Substitutions in an antibody Fv against ribosomal protein eL31

The target was large ribosomal subunit protein eL31 from Aeropyrum pernix: MPSEGTWVYVVNLRRVYWGRRTRRAIRAVRMVREFVRRHTKADEVVIDNELNNYIWSRSREKPPARVKIIVSIREEEPEEGGERIRKAVVRLAGRKLRPGRYKG

The starting Fv, with VH and VL each numbered sequentially, was: VH: QVQLQQSGPRLVRPSQTLSLTCAISGDSVSSDSAAWSWIRQSPSRGLEWLGRTYYRSDWYNDYAVSVKSRITVNPDTSRNQFTLQLNSVTPEDTALYYCARHDYDSFGYYFDYWGQGTLVTVSS VL: QSALTQPASVSGSPGQSITISCTGTSSDVGGWNYVSWYQQHPDKAPKVLLYEVSNRPSGVSSRFSGSKSGNTASLTISGLQAEDQADYHCSSYTYDSTWVFGGGTKLTVL

Predicted starting complex, target first:
Amino acid sequence: MPSEGTWVYVVNLRRVYWGRRTRRAIRAVRMVREFVRRHTKADEVVIDNELNNYIWSRSREKPPARVKIIVSIREEEPEEGGERIRKAVVRLAGRKLRPGRYKG
Amino acid sequence: QVQLQQSGPRLVRPSQTLSLTCAISGDSVSSDSAAWSWIRQSPSRGLEWLGRTYYRSDWYNDYAVSVKSRITVNPDTSRNQFTLQLNSVTPEDTALYYCARHDYDSFGYYFDYWGQGTLVTVSS
Amino acid sequence: QSALTQPASVSGSPGQSITISCTGTSSDVGGWNYVSWYQQHPDKAPKVLLYEVSNRPSGVSSRFSGSKSGNTASLTISGLQAEDQADYHCSSYTYDSTWVFGGGTKLTVL
Repeated sequence: MPSEGTWVYVVNLRRVYWGRRTRRAIRAVRMVREFVRRHTKADEVVIDNELNNYIWSRSREKPPARVKIIVSIREEEPEEGGERIRKAVVRLAGRKLRPGRYKG
Repeated sequence: QVQLQQSGPRLVRPSQTLSLTCAISGDSVSSDSAAWSWIRQSPSRGLEWLGRTYYRSDWYNDYAVSVKSRITVNPDTSRNQFTLQLNSVTPEDTALYYCARHDYDSFGYYFDYWGQGTLVTVSS
Repeated sequence: QSALTQPASVSGSPGQSITISCTGTSSDVGGWNYVSWYQQHPDKAPKVLLYEVSNRPSGVSSRFSGSKSGNTASLTISGLQAEDQADYHCSSYTYDSTWVFGGGTKLTVL
């Protein structure tokens, strides 16, 4: 598993439609966070407000069925010298990007 | 190649509205892979990001807290440009104003193209 | 008052190395990986030197390097040259989907 890098994923959000309508957008954001944690083993996941706004853009009951995201992963040392943590920061990807690894 | 060409007023009186325009060539203001920002520079505050407009299924804006009560950034798709409107200006708004692009698909998420700058003076 | 703290000035002699710091908070420099550095010569628009903390765009000398620890990012310029005399600005993305800049650092090459 690579320690640092940038990845583009497409996250399928259709399963949020199987639950309560009034909380679909909230669950969609949680699904993205959990997807990222699972696929990157990140200790901490930060979701950009723009991505959150996109998921809510139609209504709380109609999140997009799929979302393309850019995930940047860095390992950081805590200020107190504890164990290194994996931090993933997540933002909305443009539609032209293909899924995959984009480490330079 | 993307180029940003600025225009707009140079002298504005206090309490008036500052309006600036940034014309884009080599890209589209409605590109869903870019965002369009205004950044100003003064000797006392350095570079200060003011706000942006961008298109993602719909138009969105983000504004710096310091100016969000007075600022509007609008696209003009027919002229392929975007504008800054800053209301109720004071001498503290005197600065060199830049427009800038950043590419959402850029993994560095940085301002890759800048306009030439427009010096704006607010004085009576 | 800038959101990110940089020293107002630094100086060095040709051939030496210098480091410019950029200190923010856990909601910007410490919270995001999107820290960039810009070089600005007099009467010119800023030009990106580093992005995502440490990456160089094509055409930028390997003498420029970057790092981050906690809430502080650093730009290091090795092998100082006269042409490096300029203003240097750091920037960071924030949790509010905004950008913040440091106050700038004037580098003088002696």

All structures and binding effects described here were computed, and only experiments could confirm them.

Trial 1 substituted S to N at VH position 37, N to D at VL position 33 and S to T at VL position 36. Neither serine had a steady target contact, while VL N33 hydrogen-bonded to target S72 and lay against R74 and V89. Predicted affinity was essentially unchanged, and the starting design remained the reference, the best so far. In a shifted pose, VL D33 formed a salt bridge with target R74 but gave up the hydrogen bonds, possibly an even trade.

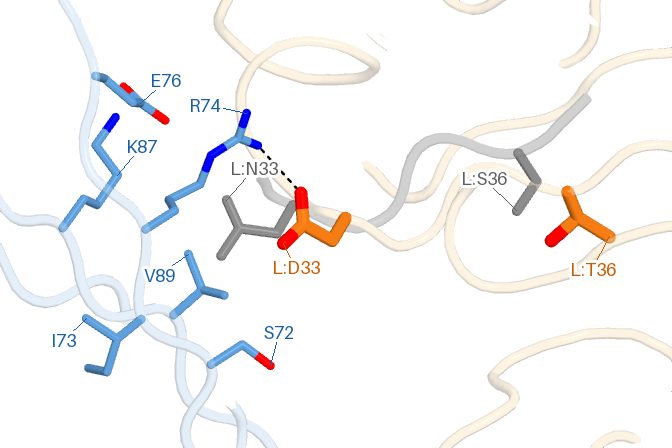
VL N33D and S36T near target S72, R74 and V89, with old side chains gray, new ones orange and target residues blue. Here and below, any dashes link polar atoms that lie close in one sampled model; some don't hold up in repeat predictions, and the text doesn't count them.

Trial 2 changed D to Q at position 32 and F to S at 107 in VH, with G to D at 31 and E to Y at 52 in VL. VH D32 had paired with target R95, and VH F107 had covered target T6, V8, I70, L97 and Y102. VL G31 had only grazed the target, and VL E52 had hydrogen-bonded to target S72. The calculation had no clear preference, so the reference stayed. The Fv took a different pose, with both new VH residues out of steady contact, VL D31 paired with target R91, and VL Y52 against target I70. This rearrangement may have masked any cost of losing the phenylalanine.

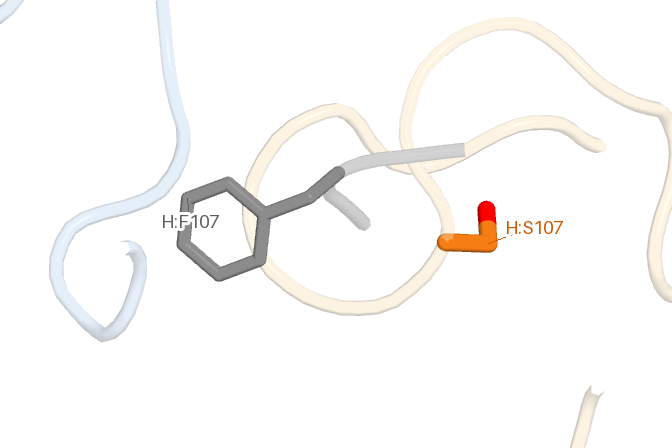
VH F107S, with the old binder laid onto the new pose and no target residue close enough to draw.

Trial 3 combined S to D at VL position 27, which had no steady target contact, with the same VL 33 and 36 substitutions as trial 1. The set was predicted to be tolerated, without gain, and was not kept. VL D27 found no partner, and VL D33 again exchanged hydrogen bonds to target S72 for a salt bridge to R74.

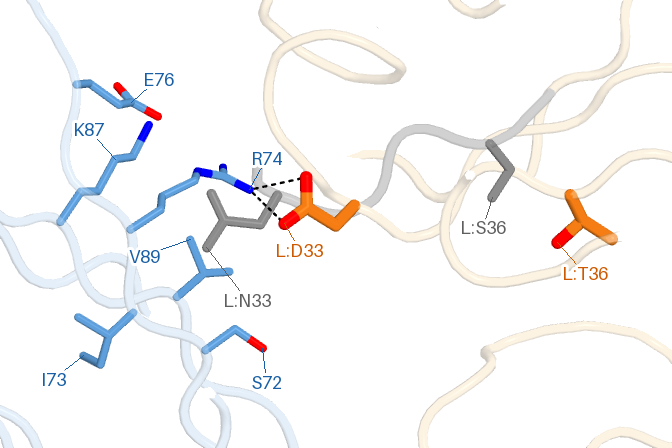
VL N33D and S36T beside target S72, R74 and V89.

Trial 4 substituted S to D at VH position 33, N to D at VL 55 and W to Y at VL 99. The serine had brushed target K96, and the other two had no steady contact. Predicted affinity stayed about level, leaving the reference in place. VH D33 bonded to the backbone of target R95, and VL D55 paired with target K103. The pose shifted, however, and losses such as the salt bridge from VH R56 to target E50 may have offset the gains.

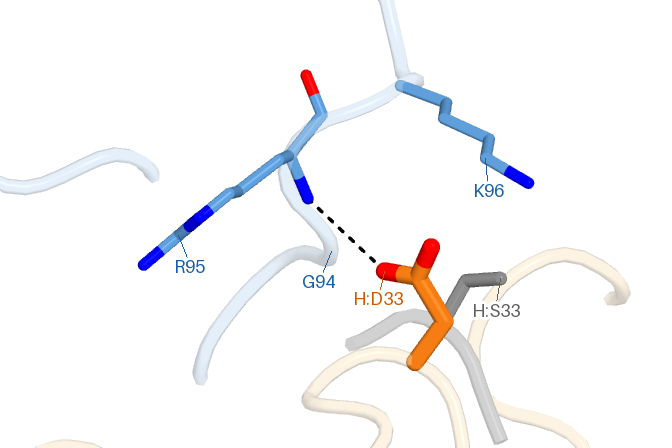
VH S33D with target G94, R95 and K96.

Trial 5 changed S to L at VH position 106, together with N to D at 33, S to T at 36 and E to Y at 52 in VL. The backbone of VH S106 had bonded to target R91, and VL N33 and E52 to target S72. This design was favored by the calculation and became the reference. VH L106 settled onto target T6, I70, L97 and Y102, a largely hydrophobic patch suited to leucine, while VH F107 moved to target K103 and G104. VL D33 paired with target R74, and VL Y52 touched target G104. The VL 33 and 36 pair had brought no gain in earlier sets, which hinted at the leucine or tyrosine, but neither was isolated.

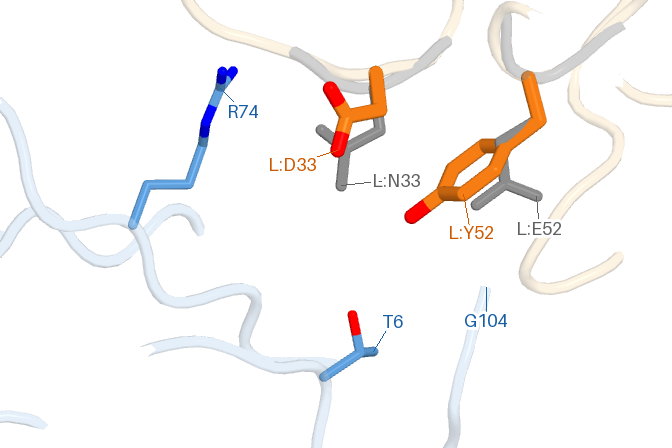
VL N33D and E52Y with target T6, R74 and G104, the old binder laid onto the new pose.

Trial 6 substituted Y to V at position 60 and Y to E at 104 in VH, and Y to E at 34 and Y to S at 52 in VL. On the target, VH Y60 had contacted N53 and S57, VH Y104 had bonded to E50 and R91, VL Y34 had bonded to R91, and VL Y52 had touched G104. The set was predicted to be probably damaging and was dropped. VL E34 gained a salt bridge to target R91, but VH V60 lost contact and VH E104 put a negative charge beside target E50. Repulsion and lost aromatic packing were plausible causes.

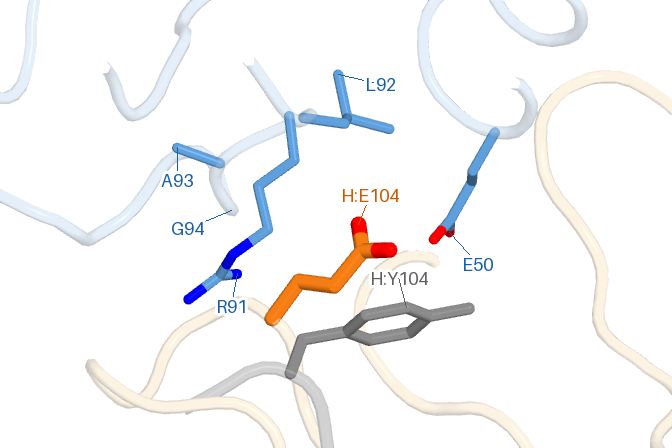
VH Y104E near target E50, R91 and G94.

Trial 7 changed D to K at position 58, R to K at 101, L back to S at 106 and F to W at 107 in VH, plus D to S at VL 96. VH D58 had skimmed target S57, VH R101 had no steady contact, and the VL D96 backbone had bonded to target N49. VH L106 had occupied the hydrophobic patch, with VH F107 alongside. Predicted affinity rose, making this the new reference. VH W107 now spanned target T6, I70, L97, Y102 and K103, and the backbones of VH 106 and 107 both bonded to target R91. The broad indole ring may have taken over the leucine's role, although the credit belonged to the whole set.

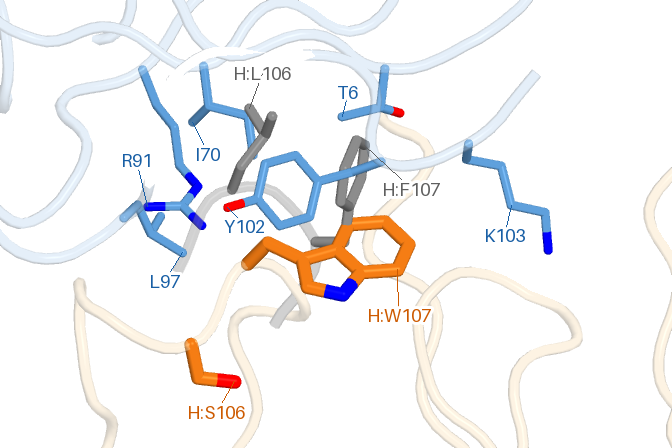
VH F107W and L106S with target T6, I70, R91, L97 and Y102, the old binder laid onto the new pose.

Trial 8 substituted K to R at position 101, H to Q at 102 and W to F at 107, all in VH. Only the tryptophan, on its patch, had touched the target steadily. The variant was expected to be a weaker binder and was set aside. VH F107 kept the backbone bond to target R91 but packed against Y102 alone. Reduced coverage offered one explanation, though an indirect effect of the other substitutions was also possible.

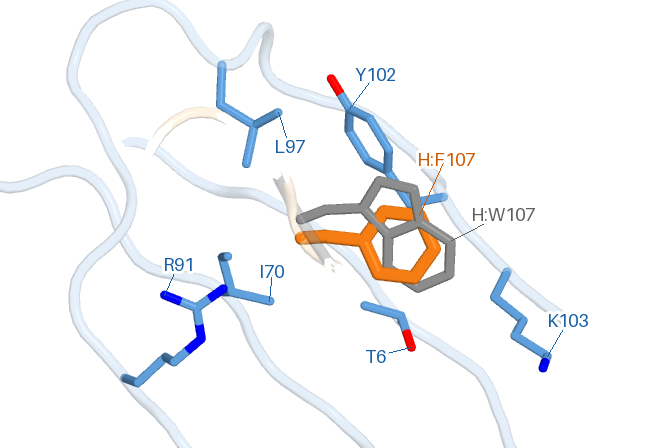
VH W107F with target T6, I70, L97 and Y102.

Trial 9 changed H to Q at VH position 102, which had no steady contact, and Y to W at VH 109, which had hydrogen-bonded to target E50 and rested against R91. The calculation slightly favored the pair, and it was carried into the reference. VH W109 still lay against target R91, without the E50 bond, and VH Q102 gained no partner. A larger ring can suit an arginine's flat charged group, but the contacts did not clearly explain the gain.

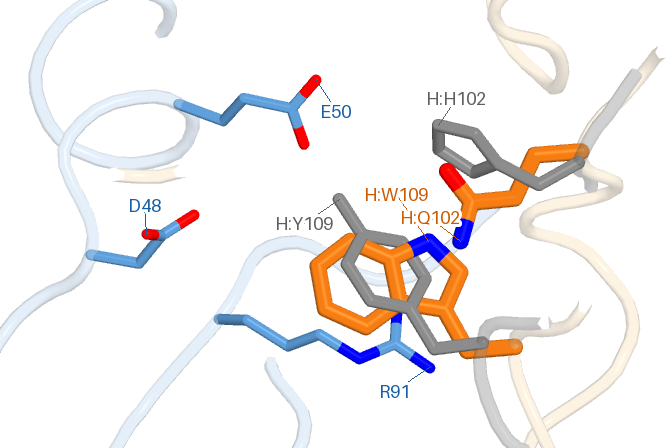
VH Y109W and H102Q near target D48, E50 and R91.

Trial 10 substituted W to F at VH position 107, on the hydrophobic patch, and S to Q at VL 96, which had lightly touched target N49. Both together were predicted to be tolerated, and the reference was retained. VH F107 covered target T6, I70 and Y102, VL Q96 had no steady contact, and VH R56 gained a salt bridge to target E50. In this setting the smaller ring appeared sufficient.

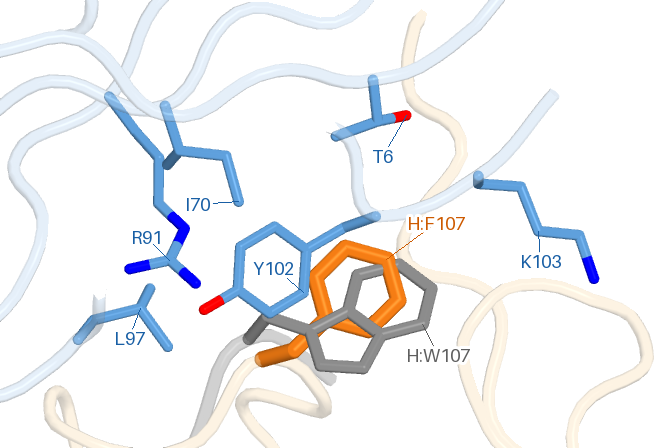
VH W107F beside target T6, I70, Y102 and K103.

Trial 11 paired the same W to F at VH position 107 with Q back to H at VH 102, a site without steady contact. Predicted affinity hardly moved, and neither was adopted. VH F107 touched only target T6 and Y102, while VH R56 again paired with target E50. Reduced coverage alone therefore seemed an incomplete explanation for trial 8.

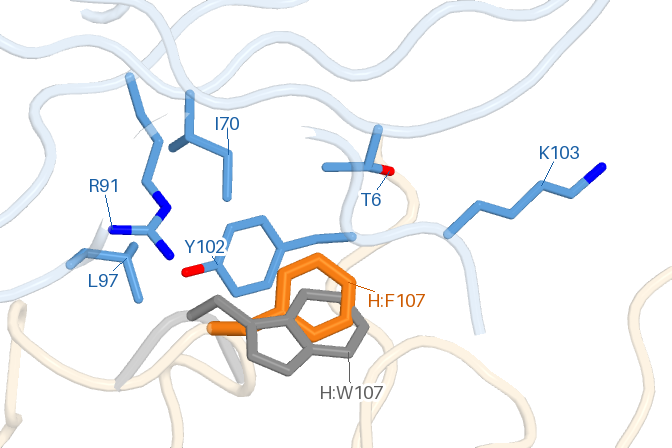
VH W107F with target T6, R91, L97 and Y102.

Trial 12 made a single substitution, N to D at VL position 55, where the asparagine had hydrogen-bonded to target K103. It was predicted to be neutral, so the reference stood. VL D55 formed a salt bridge with the same lysine. Exposed charges must shed water to pair, which may have left little advantage over the hydrogen bond.

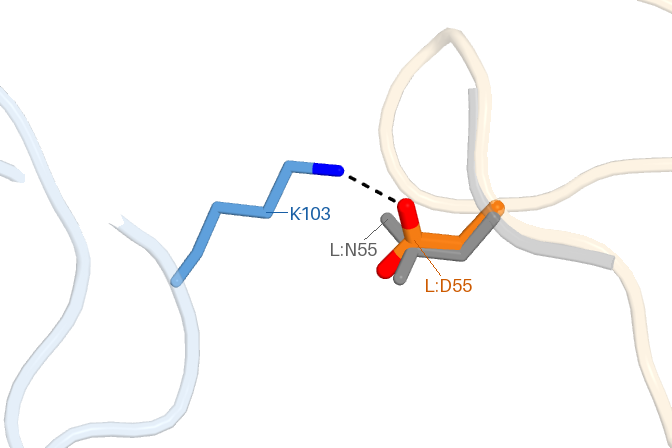
VL N55D and target K103.

Trial 13 changed R to Y at position 56, K to R at 101 and W to F at 107 in VH. VH R56 had leaned on target Y54 and L92, VH K101 had no steady contact, and VH W107 had covered the patch. Predicted affinity fell slightly, and the set was discarded. VH Y56 kept the arginine's packing and added target R95 and the A93 backbone, while VH F107 reached only target T6 and Y102. Both disfavored sets containing W to F also restored VH R101, whereas the tolerated ones kept lysine. This suggested that position 101 mattered, alone or with 107, for reasons the contacts did not reveal.

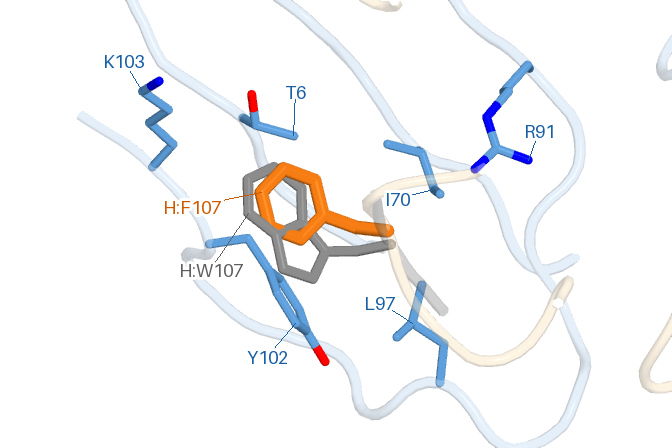
VH W107F near target T6, I70, L97 and Y102.

Trial 14 substituted N to E at VL position 55, the hydrogen-bond partner of target K103. The variant was expected to bind about as well as the reference and was not kept. Like aspartate, glutamate made a salt bridge to that lysine, suggesting that extra charge here added little at either side-chain length.

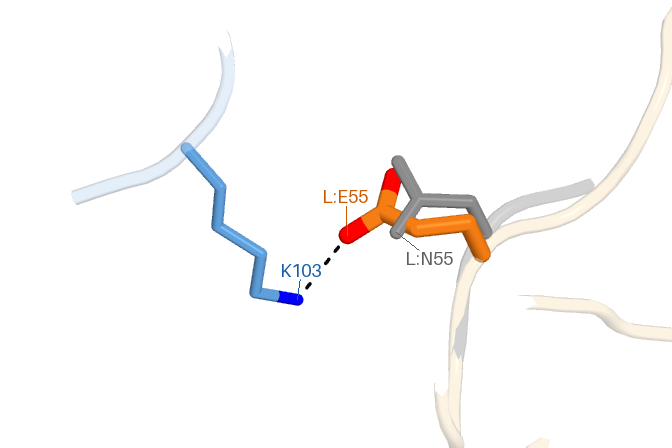
VL N55E and target K103.

The best design overall came from trial 9 and was expected to be a far stronger binder than the start, with moderate confidence in its modelled interface. It carried VH D58K, R101K, H102Q, F107W and Y109W, and VL N33D, S36T, E52Y and D96S.

Its sequence was: VH: QVQLQQSGPRLVRPSQTLSLTCAISGDSVSSDSAAWSWIRQSPSRGLEWLGRTYYRSKWYNDYAVSVKSRITVNPDTSRNQFTLQLNSVTPEDTALYYCAKQDYDSWGWYFDYWGQGTLVTVSS VL: QSALTQPASVSGSPGQSITISCTGTSSDVGGWDYVTWYQQHPDKAPKVLLYYVSNRPSGVSSRFSGSKSGNTASLTISGLQAEDQADYHCSSYTYSSTWVFGGGTKLTVL

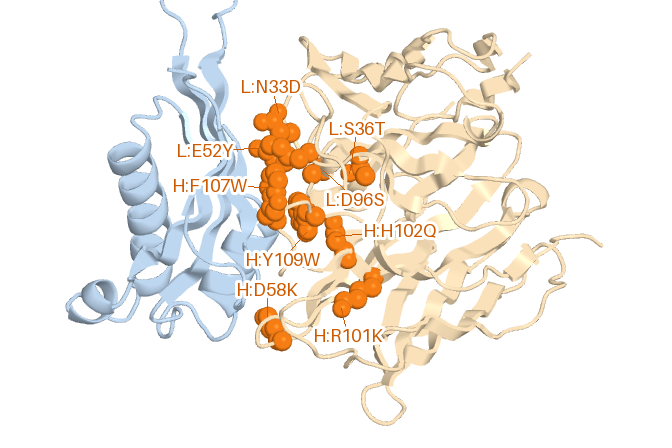
The whole final complex, with the target pale blue, the binder pale orange and side chains that differ from the start as orange spheres.

Overall, the predictions favored a large hydrophobic side chain on the target's T6, I70, L97 and Y102 patch. Tryptophan at VH 107 supplied it in the best design, and phenylalanine was tolerated when VH 101 was lysine. Favored designs also placed aromatic rings at VH 109 and VL 34 against target R91, and hydrogen-bonding tyrosines at VH 104, VH 60 and VL 52 against target E50, N53 and T6, respectively. They had aspartate at VL 33 facing target R74, although an added salt bridge need not help, as VL 55 showed. With less certainty, the calculations argued against removing those tyrosines together, placing an acid beside target E50, or combining VH R101 with F107 in the later designs.